# Designing an antibody Fv against glutaredoxin

The target was glutaredoxin from saccharomyceta: MSEETKKAIHEAVTSAPVVLFMKGTPEAPACGFSRATIQILGQQGVDPAKFAAYNVLEDPDLRTGIKEYSDWPTIPQLYVSSEFVGGCDIIMSMAQSGELAEVLEKANALVPEEEEPAKGESAKEEPTKEEKA

The starting heavy chain (HC) and light chain (LC), each numbered sequentially: VH: EVQLVESGGGLVQPGGSLRLSCAASGFTFDLYWMSWVRQAPGKGLEWVANIDNVFDTTYYLDSLKGRFTISRDNAKNSLYLQMNSLRAEDTAVYYCARDGGDLGGALDPWGQGTLVTVSS VL: DIQMTQSPSSLSASVGDRVTITCRASQGIYDELAWYQQKPGKAPKLLLYADNKLASGVPSRFSGSGSGTDFTLTISSLQPEDFATYYCQQWDSFRFTFGQGTKVEIK

This is the structural model for those sequences.
Amino acid sequence: MSEETKKAIHEAVTSAPVVLFMKGTPEAPACGFSRATIQILGQQGVDPAKFAAYNVLEDPDLRTGIKEYSDWPTIPQLYVSSEFVGGCDIIMSMAQSGELAEVLEKANALVPEEEEPAKGESAKEEPTKEEKA
Amino acid sequence: EVQLVESGGGLVQPGGSLRLSCAASGFTFDLYWMSWVRQAPGKGLEWVANIDNVFDTTYYLDSLKGRFTISRDNAKNSLYLQMNSLRAEDTAVYYCARDGGDLGGALDPWGQGTLVTVSS
Amino acid sequence: DIQMTQSPSSLSASVGDRVTITCRASQGIYDELAWYQQKPGKAPKLLLYADNKLASGVPSRFSGSGSGTDFTLTISSLQPEDFATYYCQQWDSFRFTFGQGTKVEIK
Repeated sequence: MSEETKKAIHEAVTSAPVVLFMKGTPEAPACGFSRATIQILGQQGVDPAKFAAYNVLEDPDLRTGIKEYSDWPTIPQLYVSSEFVGGCDIIMSMAQSGELAEVLEKANALVPEEEEPAKGESAKEEPTKEEKA
Repeated sequence: EVQLVESGGGLVQPGGSLRLSCAASGFTFDLYWMSWVRQAPGKGLEWVANIDNVFDTTYYLDSLKGRFTISRDNAKNSLYLQMNSLRAEDTAVYYCARDGGDLGGALDPWGQGTLVTVSS
Repeated sequence: DIQMTQSPSSLSASVGDRVTITCRASQGIYDELAWYQQKPGKAPKLLLYADNKLASGVPSRFSGSGSGTDFTLTISSLQPEDFATYYCQQWDSFRFTFGQGTKVEIK
């Protein structure tokens, strides 16, 4: 991949505590594996202010480059604290074992324990351009 | 050794019902998505359905929605396909296959299949 | 749904020949394609996934190439055990689809 693409991927990977490269958007996933991963992150209580999603369908260089960057052949791909965690199967396995919650908590990426997410109620904290479910 | 063993196939009349089972062993079943794929005699492969391992979210070949139901029981390492309102065109060998994981949506391994014949 | 169209439907070849099978997707699927081999009366066997990655235990004479919509399975030197039917399959979207198959026969 080009040095331009590599730099852009590194910037994306470091752009938030939790970064997901997926097919589609969190509001409109475009494959079952991407949908399942978003569902897991929601179930875990990932703070929307700590989360960024990148739709590989909009960027062919990103779609090819991210597989080379991680040395992982599939989409979706999750990064936490700028380190590759895994694809759909690893993320779902880690959710079942409790390991995912530990990784997310260590990254300070979970919403405070309020059960009902207050997304959108704190207007200053809500991402204005991020799509909603 | 990873094994998938289908059962429950047989002869059924049109309009009838049949439930297929797939017994899994040699791997941690509840870490994987599972698929059913069918093959009519002398024809190609046709993906039928899959199911995820955590939420039991299901996806179907569009033409089979409402007649076929995929399900799983992780405690029993078992995958099921309930087939209702069967038609002659449903005659096929039905394979279960392991889905998801490091291979993406590639299917590996496959069972040996169970034959469903829909005929009067 | 993404349609997968294979060509040719069948071909005849001799042991030692280079064999090429193509698969075309009705829309871009990048590299999210698998190839399967099936012998009569047997279950399919995974050969390649993610376009060009060999499944465990598959000989290196099998290779994949392509991206986007056009994909090629190549057998560099056909062996007697390679006479079979080959299928491509995509997993880019919610529903998976197979090509209609390509039968490789002995000449």

Every structure and binding outcome here came from computer prediction, and none was measured in an experiment.

## LC CDR3 and the loop around target C31

Round 1 combined HC D52→E with LC F94→D. The aspartate had only grazed target A36 and M92, while the phenylalanine had rested against target P29, A30, C31, G32 and R35. Together they were predicted to weaken binding, so the starting design remained the parent sequence. HC E52 stayed marginal. LC D94 kept C31 and hydrogen-bonded to the G32 backbone, but covered much less of the loop. That lost surface was a plausible cause, though the pairing left the blame open.

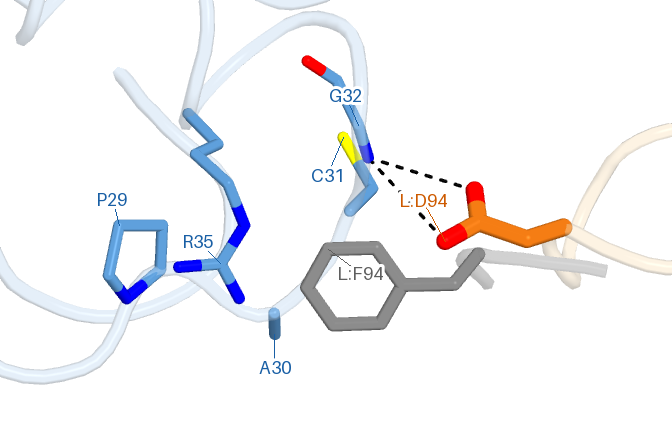
LC F94→D beside target P29, A30, C31, G32 and R35, with the old side chain in gray, the new one in orange and target residues in blue. Only one of the repeated predictions is pictured each time, with dashes for its possible hydrogen bonds; the description keeps to bonds found in a majority of the models.

In round 2, LC F94→L replaced the same ring, and HC G104→P replaced a glycine that brushed target F33 and T74. This variant underperformed badly in silico and was dropped. It had no reliable placement on the target, so we had no new contacts to read. Proline may have forced HC CDR3 out of shape, or leucine may have been a poor substitute for a flat ring.

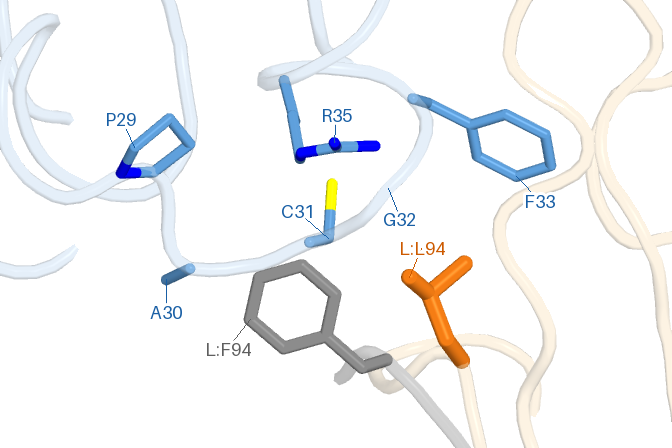
LC F94→L with target P29 through F33 and R35.

Round 3 paired HC Y59→R with LC I29→V. The tyrosine had lain against target G32 and hydrogen-bonded to R35, and the isoleucine had just reached target R63. The variant was predicted to bind more weakly and was set aside. HC R59 put a positive charge close to R35, LC V29 made no lasting contact, and HC W33, V54 and F55 each lost some packing. Repulsion may have contributed, but neither substitution was tested alone.

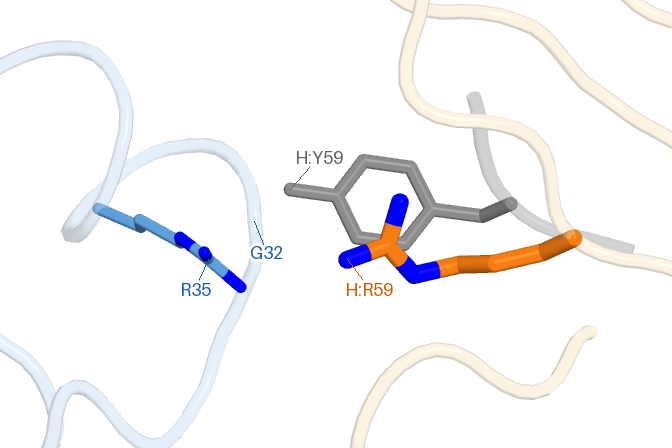
HC Y59→R near target G32 and R35.

HC G105→D came in round 4, at a glycine in faint contact with target F33. It was predicted to destabilize the complex severely and was discarded. No dependable pose emerged. Glycine fits tight spaces and unusual backbone angles, so aspartate probably either crowded the loop or brought a charge into a nonpolar spot.

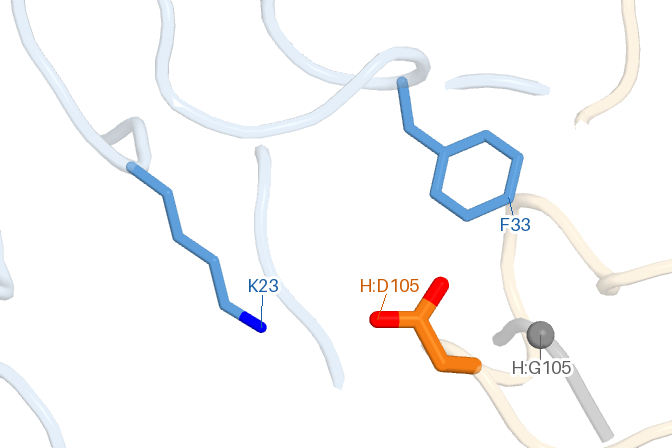
HC G105→D with target K23 and F33.

For round 5, we returned to LC F94→D, this time by itself, replacing the ring that covered target P29 through G32 and R35. Binding was predicted to weaken, and the phenylalanine stayed. The aspartate touched C31, hydrogen-bonded to the G32 backbone and even formed a salt bridge with R35. Those polar bonds apparently could not repay the loss of broad packing, and this substitution could have accounted for round 1.

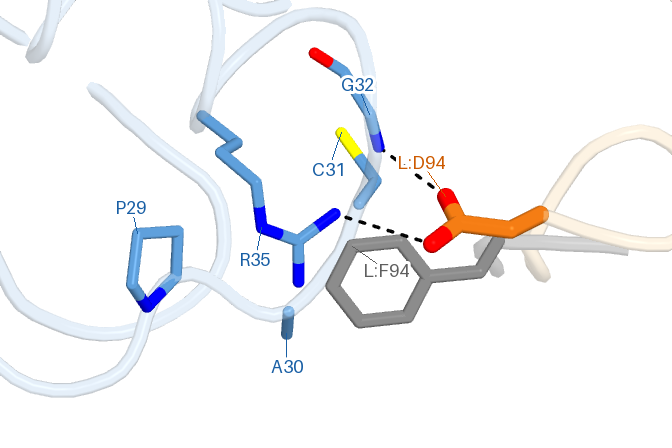
LC F94→D against target P29, A30, C31, G32 and R35.

## The charged contacts and HC CDR3

Round 6 reversed a charge with LC E32→K. The glutamate had formed salt bridges with target K23, R63 and K67. The substitution was predicted to be highly damaging and was rejected. The variant could not be placed with confidence, most likely because lysine both removed the attraction and pushed a positive charge into a positive cluster.

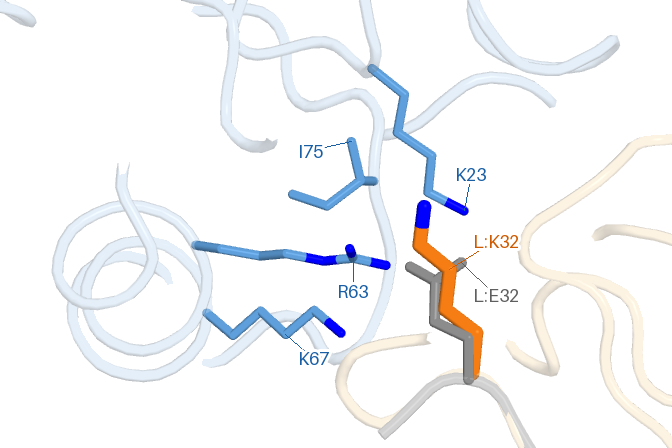
LC E32→K laid onto the parent's pose, with target K23, R63, K67 and I75.

Next, round 7 joined HC G104→D to LC D92→S. The glycine had sat lightly against target F33 and T74. The aspartate had made salt bridges with target K23 and R63, plus a backbone hydrogen bond to K23. The pair was predicted to weaken binding sharply, leaving the parent sequence unchanged. With the pose uncertain, we could not separate two suspects: losing an acid at the basic patch, and adding a side chain in the turn of HC CDR3.

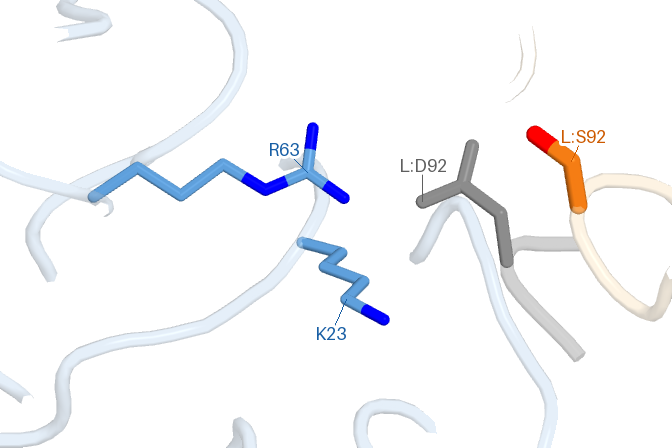
LC D92→S next to target K23 and R63.

Round 8 brought HC D102→P together with LC F94→G. The aspartate had leaned on target W72 and made a backbone hydrogen bond with target D89, despite their like charges, and the phenylalanine had covered the C31 loop. The variant fell far below the parent sequence in silico and went no further. Again there was no trustworthy pose. Proline cannot donate a backbone hydrogen bond and glycine has no side chain to pack, so either could have been responsible.

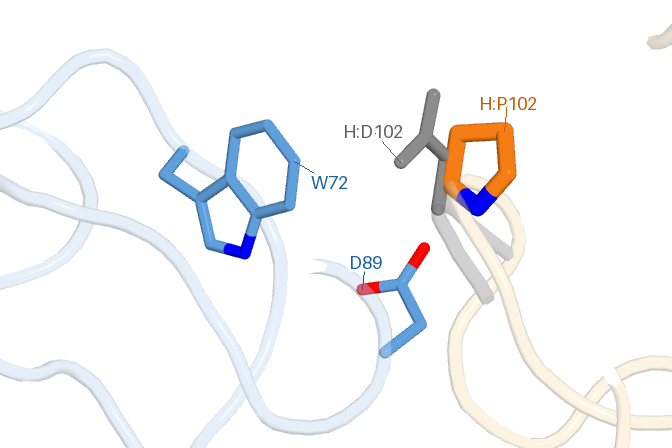
HC D102→P laid onto the parent's pose, with target W72 and D89.

## HC CDR1 and LC CDR2

In round 9, the substitutions were HC L31→N and LC K53→R. The leucine had contacted target S93, and the lysine had contacted target P73. This variant was predicted to bind more tightly and became the parent sequence. HC N31 still met S93, while LC R53 kept P73 and added a salt bridge with target D71. HC W33 also picked up target C88 and M92. Arginine's reach and a polar partner for serine both made chemical sense, so neither could claim the gain alone.

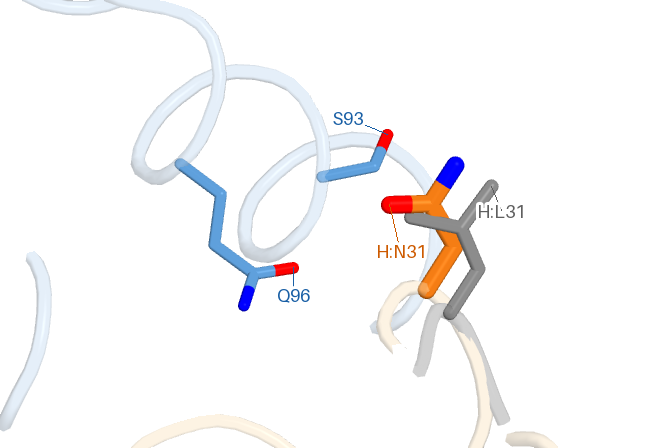
HC L31→N with target S93 and Q96.

Round 10 tried HC Y32→A, shortening a tyrosine that only skimmed target D89. It was predicted to be tolerated, with no real change, and was not adopted. The alanine made no stable contact. HC N31 gained a hydrogen bond to target S93, while HC CDR3 lost contacts with target T74 and I90. The tyrosine seemed to have been contributing little overall.

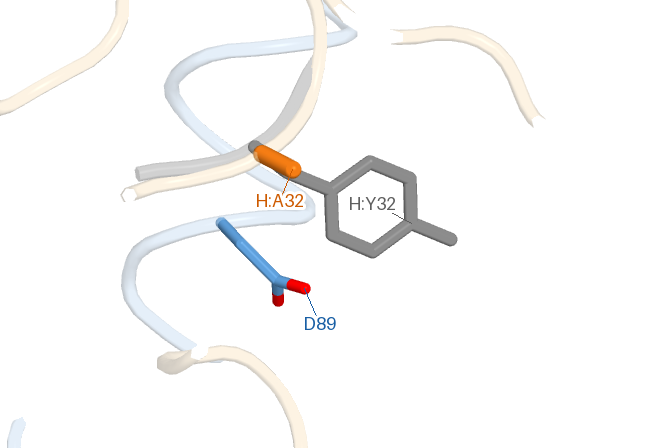
HC Y32→A beside target D89.

The same tyrosine at the edge of target D89 was the subject of round 11, with HC Y32→F. This was predicted to strengthen binding and was carried forward. The ring still scarcely met D89, and HC N31 hydrogen-bonded to target S93. Since that bond had also appeared with alanine, the contacts did not explain the gain. Perhaps a ring without its hydroxyl supported the loop better.

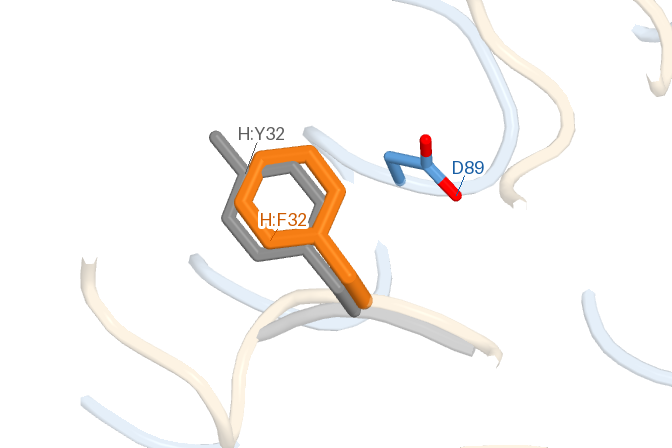
HC Y32→F beside target D89.

Round 12 moved along to HC W33→F, where the tryptophan had nestled against target G32, F33 and A36. The variant outperformed the parent sequence in silico and replaced it. The smaller ring kept those partners, and neighboring HC F32 now settled against target D89, although a few contacts with target M92, S93 and Q96 were lost elsewhere. A more compact aromatic may have let HC CDR1 sit closer.

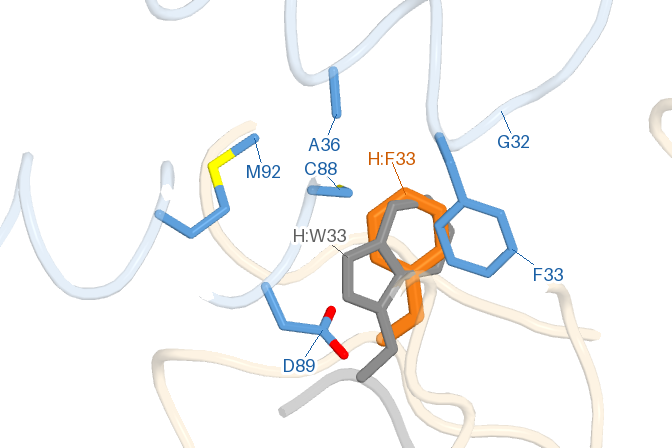
HC W33→F among target G32, F33, A36, C88, D89 and M92.

## Around target F33 and the helix that follows it

HC D99→Y, in round 13, replaced an aspartate in slight contact with target F33. It was predicted to destabilize the complex greatly and was abandoned. The tyrosine did pack against target F33, but HC D30 and D102 lost backbone hydrogen bonds to target Q96 and T74, and HC F32 left target D89. The added bulk probably disturbed the surrounding loops, at a cost the new packing could not cover.

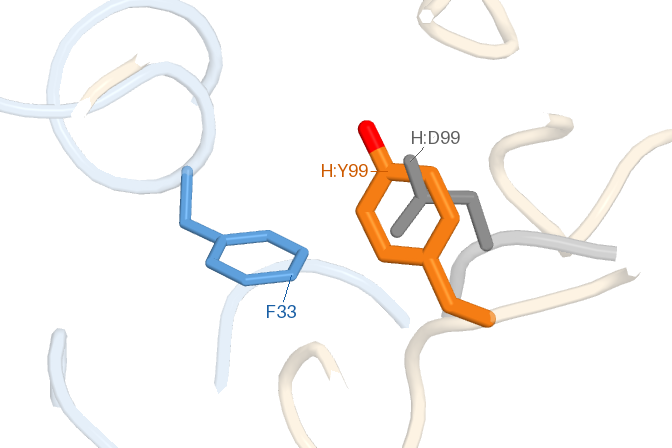
HC D99→Y next to target F33.

Round 14 changed two neighbors, HC N53→S and HC V54→I. Both had been in only loose contact with target M92 and Q96, and the valine with I40 as well. The pair was predicted to be advantageous and entered the parent sequence. HC S53 remained peripheral, but I54 packed firmly against I40, M92 and Q96, and HC F33 reached M92. Isoleucine's extra carbon plausibly filled a largely nonpolar gap, though the serine may have helped too.

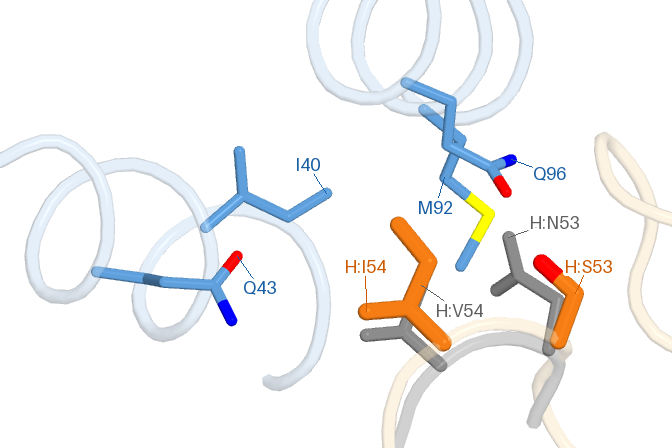
HC V54→I and N53→S with target I40, Q43, M92 and Q96.

In round 15, LC Y49→L altered a framework residue at the fringe of target P73, and LC S93→Q altered one that brushed target A30 and C31. The combination underperformed in silico and was not kept. The leucine lost touch with the target, and the glutamine gained nothing. Despite some added LC contacts, HC CDR3 lost backbone hydrogen bonds to target T74 and D89, suggesting an indirect effect that we could not assign to either substitution.

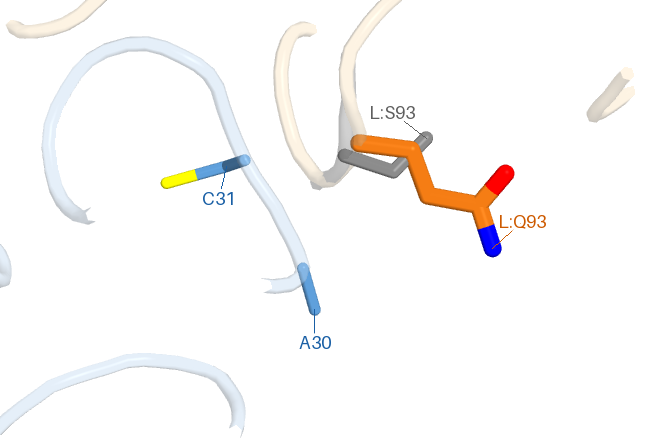
LC S93→Q near target A30 and C31.

Round 16 tested HC Y59→Q, replacing the tyrosine that touched target G32 and hydrogen-bonded to R35. Predicted binding was essentially unchanged, and the tyrosine was retained. Glutamine hardly reached R35, but HC T57 now packed against that arginine and LC F94 against target P29, perhaps compensating. The tyrosine's contacts thus looked dispensable, which pointed to the added charge or LC I29→V as the trouble in round 3.

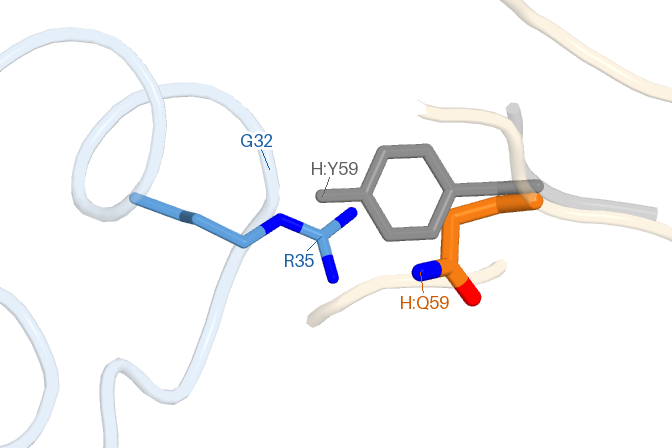
HC Y59→Q near target G32 and R35.

Round 17 introduced HC T57→R, at a threonine in glancing contact with target R35 and Q39. It was predicted to leave binding about the same, so the parent sequence stood. The arginine lay against R35, bringing like charges close, and the packing and repulsion may have roughly canceled.

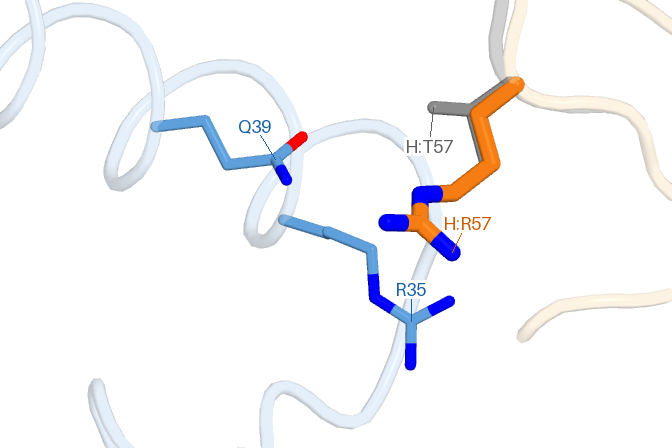
HC T57→R with target R35 and Q39.

## The interface as a whole

The best design came from round 14 and carried HC L31→N, Y32→F, W33→F, N53→S and V54→I, along with LC K53→R. It far outperformed the starting design in silico, with a confidently modelled interface.

Its sequences were: VH: EVQLVESGGGLVQPGGSLRLSCAASGFTFDNFFMSWVRQAPGKGLEWVANIDSIFDTTYYLDSLKGRFTISRDNAKNSLYLQMNSLRAEDTAVYYCARDGGDLGGALDPWGQGTLVTVSS VL: DIQMTQSPSSLSASVGDRVTITCRASQGIYDELAWYQQKPGKAPKLLLYADNRLASGVPSRFSGSGSGTDFTLTISSLQPEDFATYYCQQWDSFRFTFGQGTKVEIK

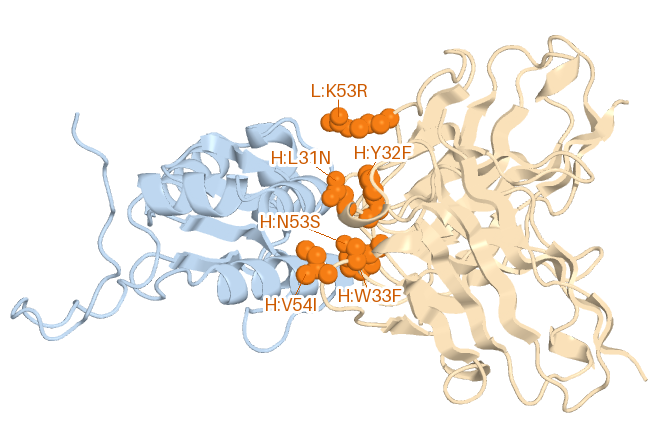
The whole final complex, with the target in pale blue, the binder in pale orange and the side chains that differ from the start as orange spheres.

The predictions favored acids facing target K23, R63 and K67, supplied by LC D31, E32 and D92, and a broad aromatic at LC 94 over the C31 loop. They favored compact nonpolar packing from the heavy chain, with phenylalanine at HC 32 by target D89, phenylalanine at HC 33 against target G32, F33, A36 and M92, and isoleucine at HC 54 against target I40, M92 and Q96. HC D102 tied CDR3 to target T74 and C88 through I90 with hydrogen bonds. At the margins, HC N31 met target S93 and Q96, and LC R53 met target D71. The support for these two, as for HC I54, came only from paired substitutions.

HC 57 and 59 each tolerated a replacement without gain. The predictions argued against a positive charge at LC 32, an acid at LC 94 or HC 105, and a bulky ring at HC 99. Less certainly, they also favored keeping the glycine at HC 104 and keeping proline out of HC 102.